# Designing a minibinder for an HxlR family transcriptional regulator

The target, an HxlR family transcriptional regulator from Bacteroidota: MAERKTNSSNYQNQSFLENKCPLNELLYSMSRRWTTDILFCIEEGKNRFSAIREELTYITDHILSDRLKVLEKSGLISRLQFPGMPPKVTYSLTDNGVELCRLLEQLCEFSSIIYEDKTVTALTA

The starting design, a minibinder of 79 residues: VSRAEFERLAREAFHAMDRFDESGSERDRREFERAARRFLRAARESRDPEYLEAVLKAVRRSGPREIDIMQRLVEEVFS

Co-folded model of the target and the binder:
């Protein structure tokens, strides 16, 4: 049996115990409210803070700012500042962000197969 | 209920949902459920298509912590 100080095995165990595995970290991040909506807004061309806020009715500035920072740190979006007066700031999907949106669309399709949306029926009753 | 009152109730429900999503606490869960019920009842009373669309958006934008609760509350209020 490997000792606690043996190289990659022990180090991997400590990292798993102290942090999250990469899949669980991604799933947790994507499950935070607004996160996927923000990604799809940017994909659709709503790429300024104010445009995203307008599309996502009732999101607070604090939440939107926080989600954008997390997405940027995760390498899923880039924040681009263009010179001008005032400076224009936009967000765009990175290559990873584009691929993630593609995967999320597949998950949306799959989820509609295994979950039935009963909300419309209740609202029309 | 007036449009101004509905907008206030909707904002309160979405903000309570955000707090619950961030914290996962039982206190925030209860506050979310209370705010959501008020919001849903106001939409039911009005039968205004715009208010009902706001309910659909709330359900569609619910995260994993609140989606089952939201669906249960919609069924409770609109059944």
């Amino acid at each position: 049996m490997a000792e606690r100080k043996t190289n990659s095995s022990n180090y991997q165990n400590q990292s798993f115990l102290e942090n999250k595995c990469p899949l669980n970290e991604l799933l947790y991040s994507m499950s935070r409210r607004w996160t996927t909506d923000i990604l799809f807004c940017i994909e659709e061309g709503k790429n300024r803070f104010s445009a995203i806020r307008e599309e996502l009715t009732y999101i607070t500035d604090h939440i939107l700012s926080d989600r954008l920072k997390v997405l940027e740190k995760s390498g899923l979006i880039s924040r681009l500042q263009f010179p001008g007066m005032p400076p224009k700031v936009t967000y765009s999907l990175t290559d990873n962000g584009v691929e993630l949106c593609r995967l999320l669309e597949q998950l949306c399709e799959f989820s509609s197969i295994i979950y039935e949306d009963k909300t419309v029926t209740a609202l029309t009753a | 209920v007036s449009r101004a009152e509905f907008e206030r109730l909707a904002r309160e429900a979405f903000h309570a949902m955000d707090r619950f999503d961030e914290s996962g606490s039982e206190r925030d869960r209860r506050e979310f459920e209370r705010a959501a019920r008020r919001f849903l009842r106001a939409a039911r009373e009005s039968r205004d298509p715009e208010y009902l669309e706001a309910v659909l958006k709330a359900v569609r934008r619910s995260g994993p912590r609140e989606i089952d609760i939201m669906q249960r509350l919609v069924e409770e209020v609109f059944s």

The site has two parts. One is rich in basic and aromatic side chains: the target's loop residues Arg32, Arg33, Trp34 and Tyr58, with Arg67 on a nearby helix. The binder's first helix lies across this patch. The other is a helical stretch near the target's C terminus, where Thr119, Val120 and Leu123 meet the binder's third and fourth helices.

All structures and binding effects here are computed, not measured. Each variant is made from, and compared with, the best design so far, called the baseline.

## E7D

What happens if Glu7, in the binder's first helix, is shortened to aspartate?

Prediction: E7D leaves the modelled interaction about the same. Glu7 hydrogen-bonds to the target's Tyr58, and Asp7 keeps that bond while also resting against the tyrosine. Either acid seems able to reach, although the binder's Asp21 loses its packing against the target's Arg33. The starting design remains the baseline.

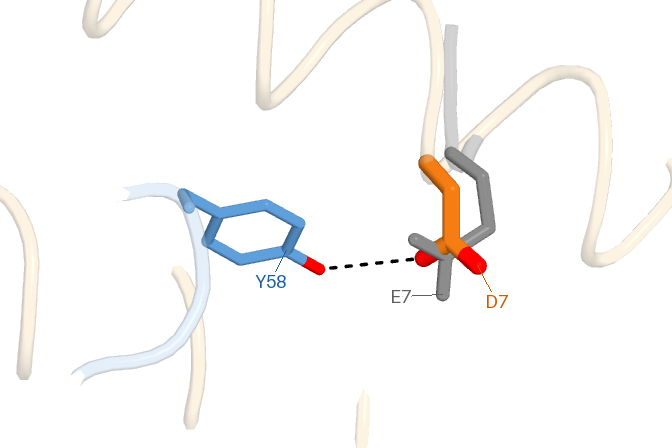
E7D beside the target's Tyr58, with the old side chain in gray, the new one in orange and the target in blue. Only one of the repeated predictions is pictured each time, with dashes for its possible hydrogen bonds; the discussion ignores those that don't recur across predictions.

## D18V

Can valine stand in for Asp18, further along the same helix?

Prediction: D18V is predicted to bind worse. Asp18 forms a salt bridge with the target's Arg33 and a hydrogen bond to its Trp34. A valine side chain can make neither, which plausibly explains the loss, but the variant cannot be placed reliably on the target, so its contacts are unknown. Asp18 stays.

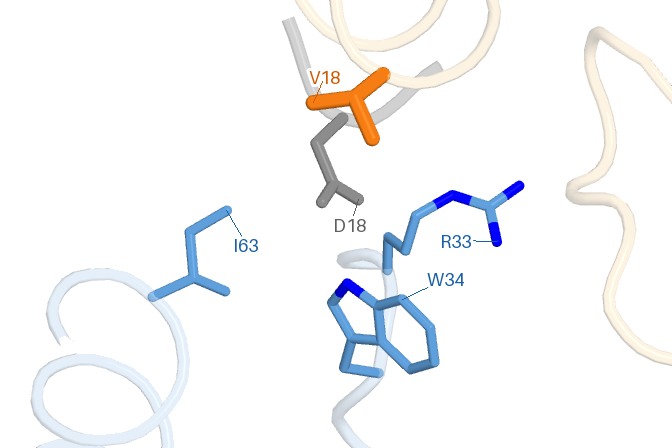
D18V with the target's Arg33, Trp34 and Ile63.

## L56V

Does it matter if Leu56, in the binder's third helix, shrinks to valine?

Prediction: L56V is about as good a predicted binder as the baseline. Leucine lies against the target's Thr119, Val120 and Leu123, whereas valine reaches only Val120. The extra nonpolar contact apparently contributes little. The mutation is not kept.

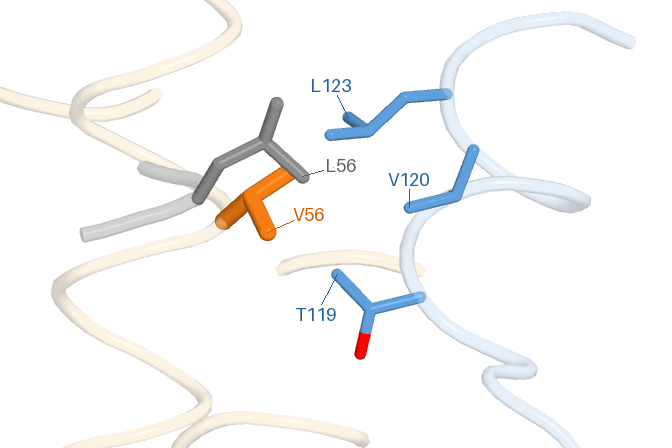
L56V with the target's Thr119, Val120 and Leu123.

## A10S

What does adding a hydroxyl to Ala10, in the binder's first helix, do?

Prediction: A10S is predicted to boost binding. Serine sits against the target's Tyr58 just as alanine does. Nearby, the binder's Glu7 now hydrogen-bonds to Tyr58 through its backbone instead of its side chain, and its Asp18 gains contact with the target's Ile63. The benefit may come from a subtle settling of the helix, since the hydroxyl shows no bond of its own to the target. This variant becomes the baseline.

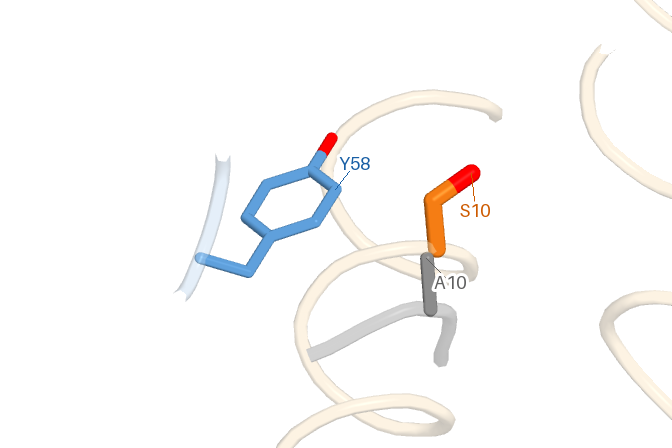
A10S next to the target's Tyr58.

## F14N+P64A

Suppose the binder's Phe14, in the first helix, becomes asparagine while its loop residue Pro64 becomes alanine. What follows?

Prediction: With F14N+P64A, the modelled interaction gets much stronger. Phe14 packs against the target's Trp34 and Tyr58. Asn14 gives up Trp34, keeps Tyr58, and hydrogen-bonds to the target's Arg33 through both side chain and backbone. Ala64 only grazes the target's Ser31, on which proline rests. Elsewhere, the binder's Asp21 gains a hydrogen bond to the backbone of Arg33, and its Arg61 loses a salt bridge to the target's Asp37.

The new bonds around Arg33 are an attractive explanation, but removing proline may also let the loop relax, and neither mutation can take the credit alone. Both are carried forward.

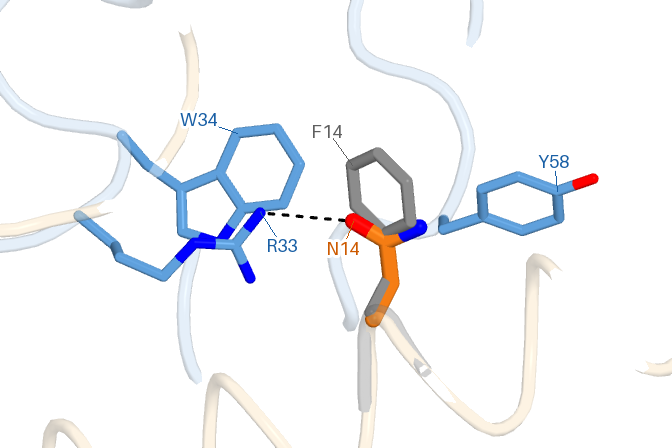
F14N with the target's Arg33, Trp34 and Tyr58, the old binder laid onto the new pose.

## L56V on the new baseline

How does valine at binder position 56 fare in this changed setting?

Prediction: L56V again makes no appreciable difference to predicted binding. Leucine here contacts the target's Thr119 and Leu123, and valine scarcely reaches either. Close packing at this spot still seems dispensable. The baseline keeps leucine.

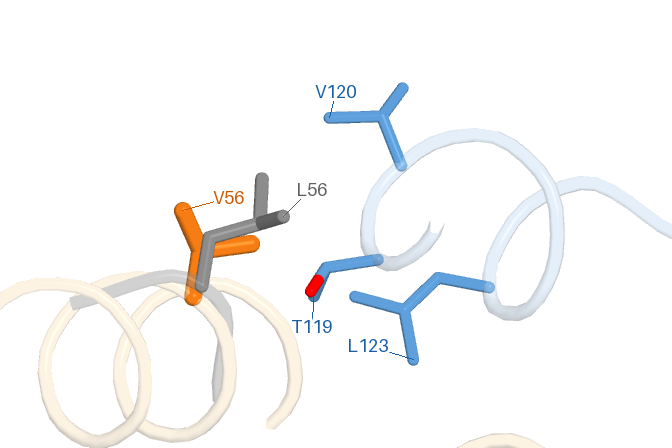
L56V facing the target's Thr119, Val120 and Leu123.

## E26Y+R29Y

What if tyrosines replace Glu26 and Arg29 in the binder's second helix?

Prediction: E26Y+R29Y is a poorer predicted binder. Neither position holds a consistent contact with the target, before or after. The binder's Asp18 even gains packing against the target's Arg33 and Trp34, as does its Glu75 against the target's Lys118, so the contacts do not explain the decline. Perhaps the charged residues help support the binder's own helix. The pair is set aside.

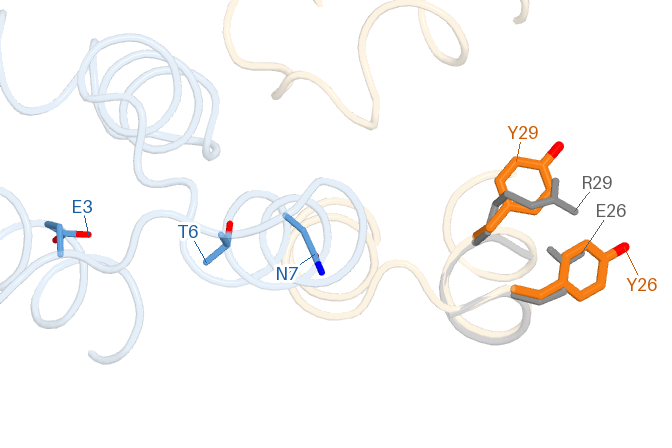
E26Y+R29Y with the target's Glu3, Thr6 and Asn7.

## S10A

What comes of returning the binder's Ser10 to alanine?

Prediction: S10A is predicted to bind about as well as the baseline. Both residues lean on the target's Tyr58, and the binder's His15 picks up contact with the target's Thr60. Serine's earlier advantage may depend on its surroundings, which now include Asn14 and Ala64. Ser10 is retained.

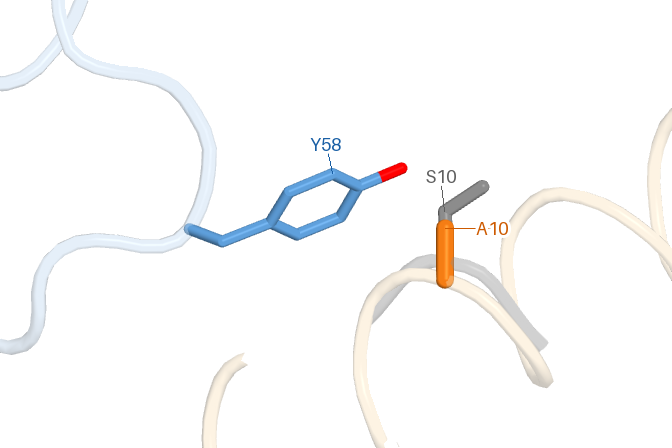
S10A beside the target's Tyr58.

## L56A

And if the binder's Leu56 is cut all the way back to alanine?

Prediction: The modelled interaction holds steady with L56A. Alanine only brushes the target's Thr119 and Leu123, against which leucine packs. Together with the valine results, this suggests that side-chain size matters little here. The baseline is unchanged.

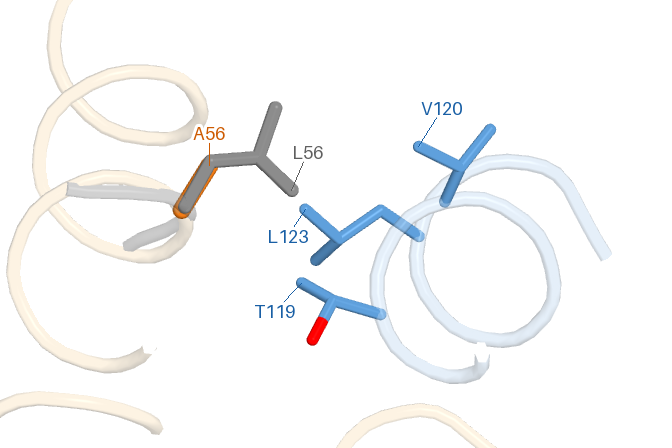
L56A with the target's Thr119, Val120 and Leu123.

## R65N+F78K

How does the binder respond to asparagine at loop residue Arg65, together with lysine at Phe78 in its fourth helix?

Prediction: R65N+F78K is predicted to diminish binding sharply. Position 65 has no lasting target contact in either form. Phe78 packs against the target's Leu123, whereas Lys78 merely skims its Ala122. The binder shifts on the target, and its Asp21 loses the hydrogen bond to the backbone of the target's Arg33.

Replacing a hydrophobic anchor with a charge is a likely cause, though a contribution from R65N cannot be excluded. Neither mutation is kept.

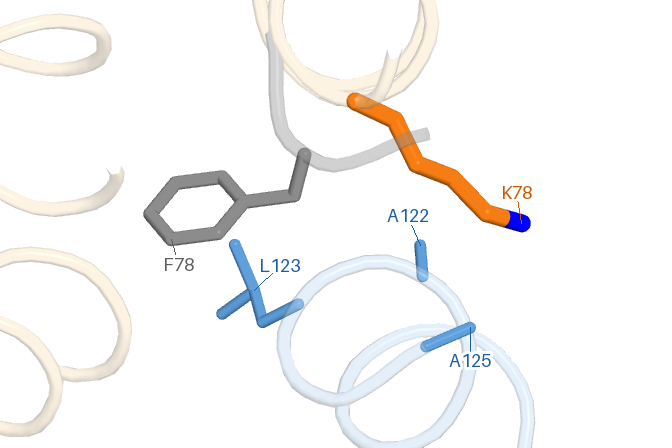
F78K with the target's Ala122, Leu123 and Ala125.

## E22D

Does the length of the acid matter at Glu22, in the binder's first helix?

Prediction: E22D leaves predicted binding essentially level. Glu22 forms salt bridges with the target's Arg32 and Arg67. The shorter Asp22 keeps only Arg32, but the binder's Asp21 gains its own bridge to that arginine. The neighbouring acids may be compensating for one another. Glu22 stays.

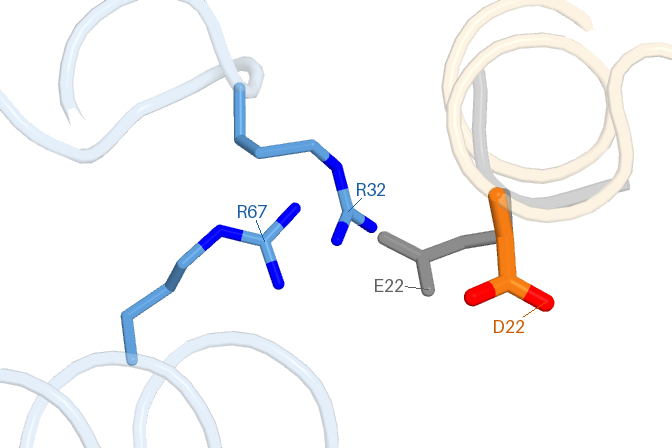
E22D with the target's Arg32 and Arg67.

## D21R+G24N

What happens when the binder's Asp21 becomes arginine and Gly24, in the loop after the first helix, becomes asparagine?

Prediction: D21R+G24N is predicted to bind far worse. Asp21 packs against the target's Arg33, hydrogen-bonds to its backbone and forms a salt bridge with the target's Arg67. Gly24 has no regular target contact. The variant yields no trustworthy placement from which to read new contacts.

An arginine facing other arginines would probably be repelled, but losing glycine could also alter the loop, and the two effects cannot be separated. The baseline stands.

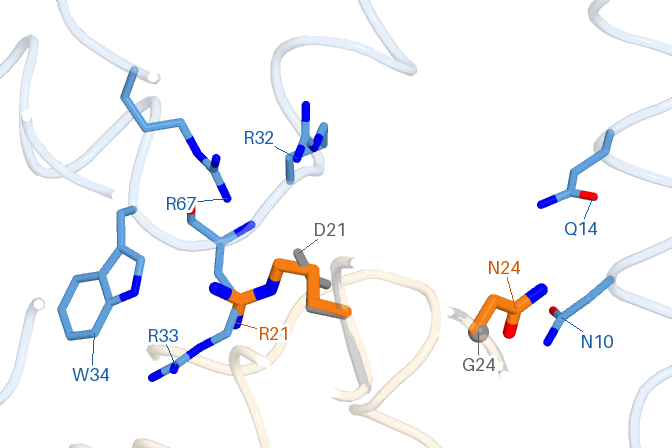
D21R+G24N laid onto the earlier design's pose, with the target's Asn10, Gln14, Arg32, Arg33, Trp34 and Arg67.

## D68G

What is the effect of removing the side chain of Asp68, in the binder's fourth helix?

Prediction: D68G is a better predicted binder. Neither aspartate nor glycine keeps up any contact with the target, so the contacts offer no explanation. Removing a charge or freeing the backbone near the preceding loop might help indirectly, although glycine usually destabilizes a helix. The mutation joins the baseline.

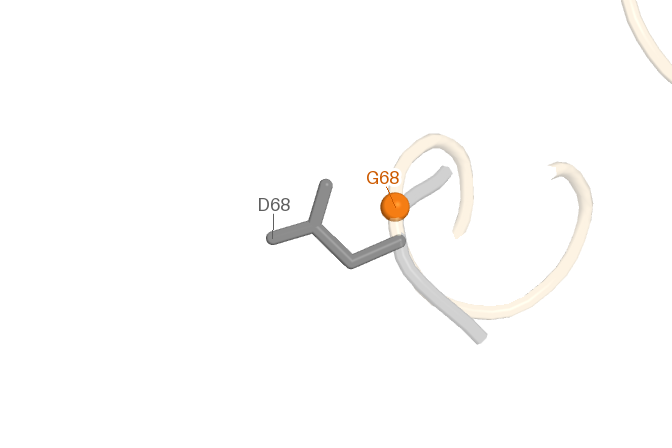
D68G, with no target residue close enough to be drawn.

## S10A+L56V

What if the binder's Ser10 and Leu56 are trimmed together, to alanine and valine?

Prediction: S10A+L56V has little effect on the modelled interaction. Ala10 preserves serine's contact with the target's Tyr58. Val56 loses leucine's packing on the target's Thr119 and hardly meets its Leu123. Mutations tolerated separately thus appear tolerated together, and neither is adopted.

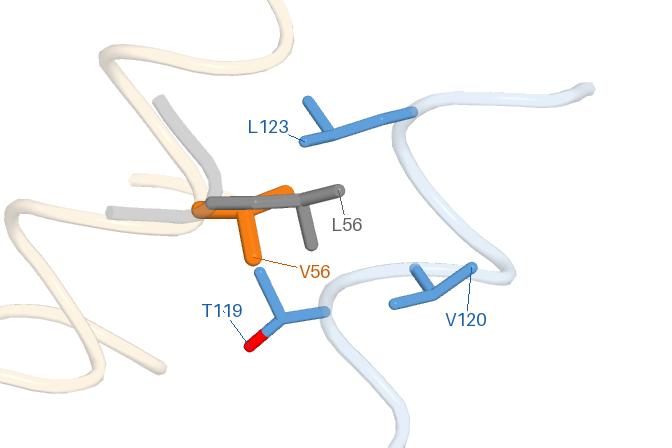
L56V near the target's Thr119, Val120 and Leu123.

## N14E

How does glutamate compare with asparagine at position 14 of the binder's first helix?

Prediction: The modelled interaction gets weaker with N14E. Glu14 keeps the backbone hydrogen bond to the target's Arg33 and the packing on its Tyr58, and a salt bridge to Arg33 replaces asparagine's side-chain hydrogen bond. Meanwhile, the binder's Arg61 loses its hydrogen bond to the backbone of the target's Glu55.

Arg33 already pairs with the binder's Asp18, so another, longer acid may not repay the cost of shedding its water. A compact neutral amide seems to fit better, and Asn14 remains.

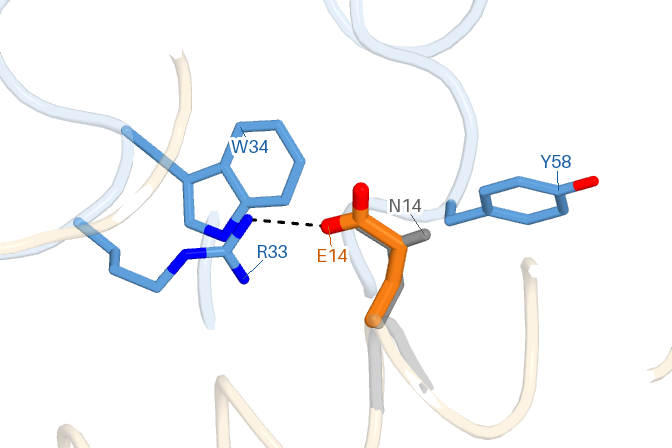
N14E with the target's Arg33, Trp34 and Tyr58.

## S10A+F20Y

What results from pairing alanine at position 10 with tyrosine in place of Phe20, both in the binder's first helix?

Prediction: S10A+F20Y is neither a better nor a poorer predicted binder. Position 10 rests on the target's Tyr58 either way, and neither ring at position 20 engages the target consistently, so the added hydroxyl seems to find no partner there. The baseline holds.

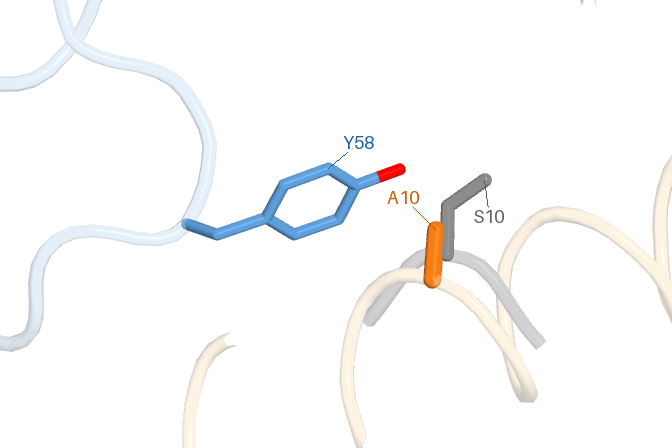
S10A with the target's Tyr58.

## R27E+F32M

In the binder's second helix, what follows from reversing the charge of Arg27 and swapping Phe32 for methionine?

Prediction: R27E+F32M is predicted to bind much like the baseline. Neither position has a stable target contact before or after. Elsewhere, the binder's Arg60 gains a salt bridge to the target's Asp117, and its His15 and Glu66 settle against the target's Thr60 and Arg33, respectively. The binder's Leu56 loses contact with the target's Leu123. These rearrangements bring no evident net benefit, and the pair is not kept.

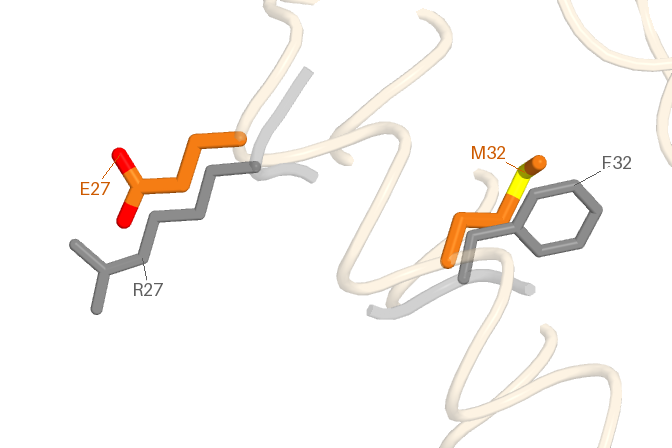
R27E+F32M, with no target residue near enough to be drawn.

## A10S+F14N+P64A+D68G

The best design overall carries these four mutations. It is predicted to bind far better than the starting design, and its interface is modelled with confidence.

Its sequence: VSRAEFERLSREANHAMDRFDESGSERDRREFERAARRFLRAARESRDPEYLEAVLKAVRRSGAREIGIMQRLVEEVFS

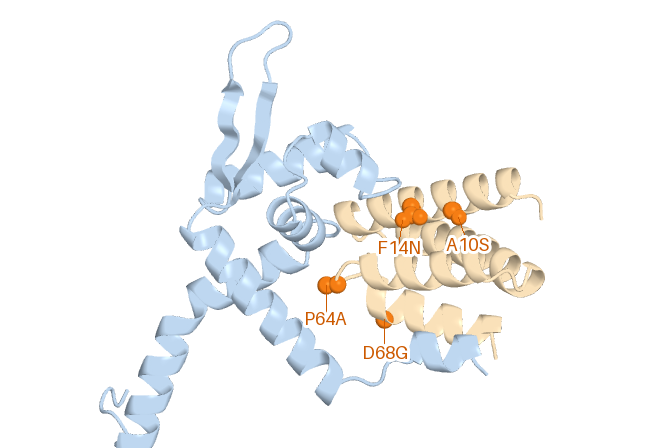
The whole final complex, with the target in pale blue, the binder in pale orange and the side chains that differ from the start as orange spheres.

## What does this target want from a binder?

The predictions favor a first helix that meets the target's arginines with well-placed polar groups. On the binder, that means acids at positions 18, 21 and 22, facing the target's Arg32, Arg33 and Arg67, with either acid serving at 22. At binder position 14 they favor neutral asparagine over glutamate. Its advantage over phenylalanine is seen only alongside Ala64, whose backbone hydrogen-bonds to that of the target's Ser31 in the final model.

The binder's Glu7, Arg11, His15 and a small residue at position 10 surround the target's Tyr58, while its Arg61 rests on the target's Trp34 and Leu56. At the other patch, the predictions favor keeping the hydrophobic Phe78 against the target's Ala122 and Leu123, whereas binder position 56 accepts leucine, valine or alanine. Glycine is favored at binder position 68 for reasons the contacts do not reveal.

The models argue against valine at binder position 18, and against the pairs D21R+G24N, R65N+F78K and E26Y+R29Y. They also caution against judging a mutation by added contacts alone, since even a new salt bridge can accompany weaker predicted binding.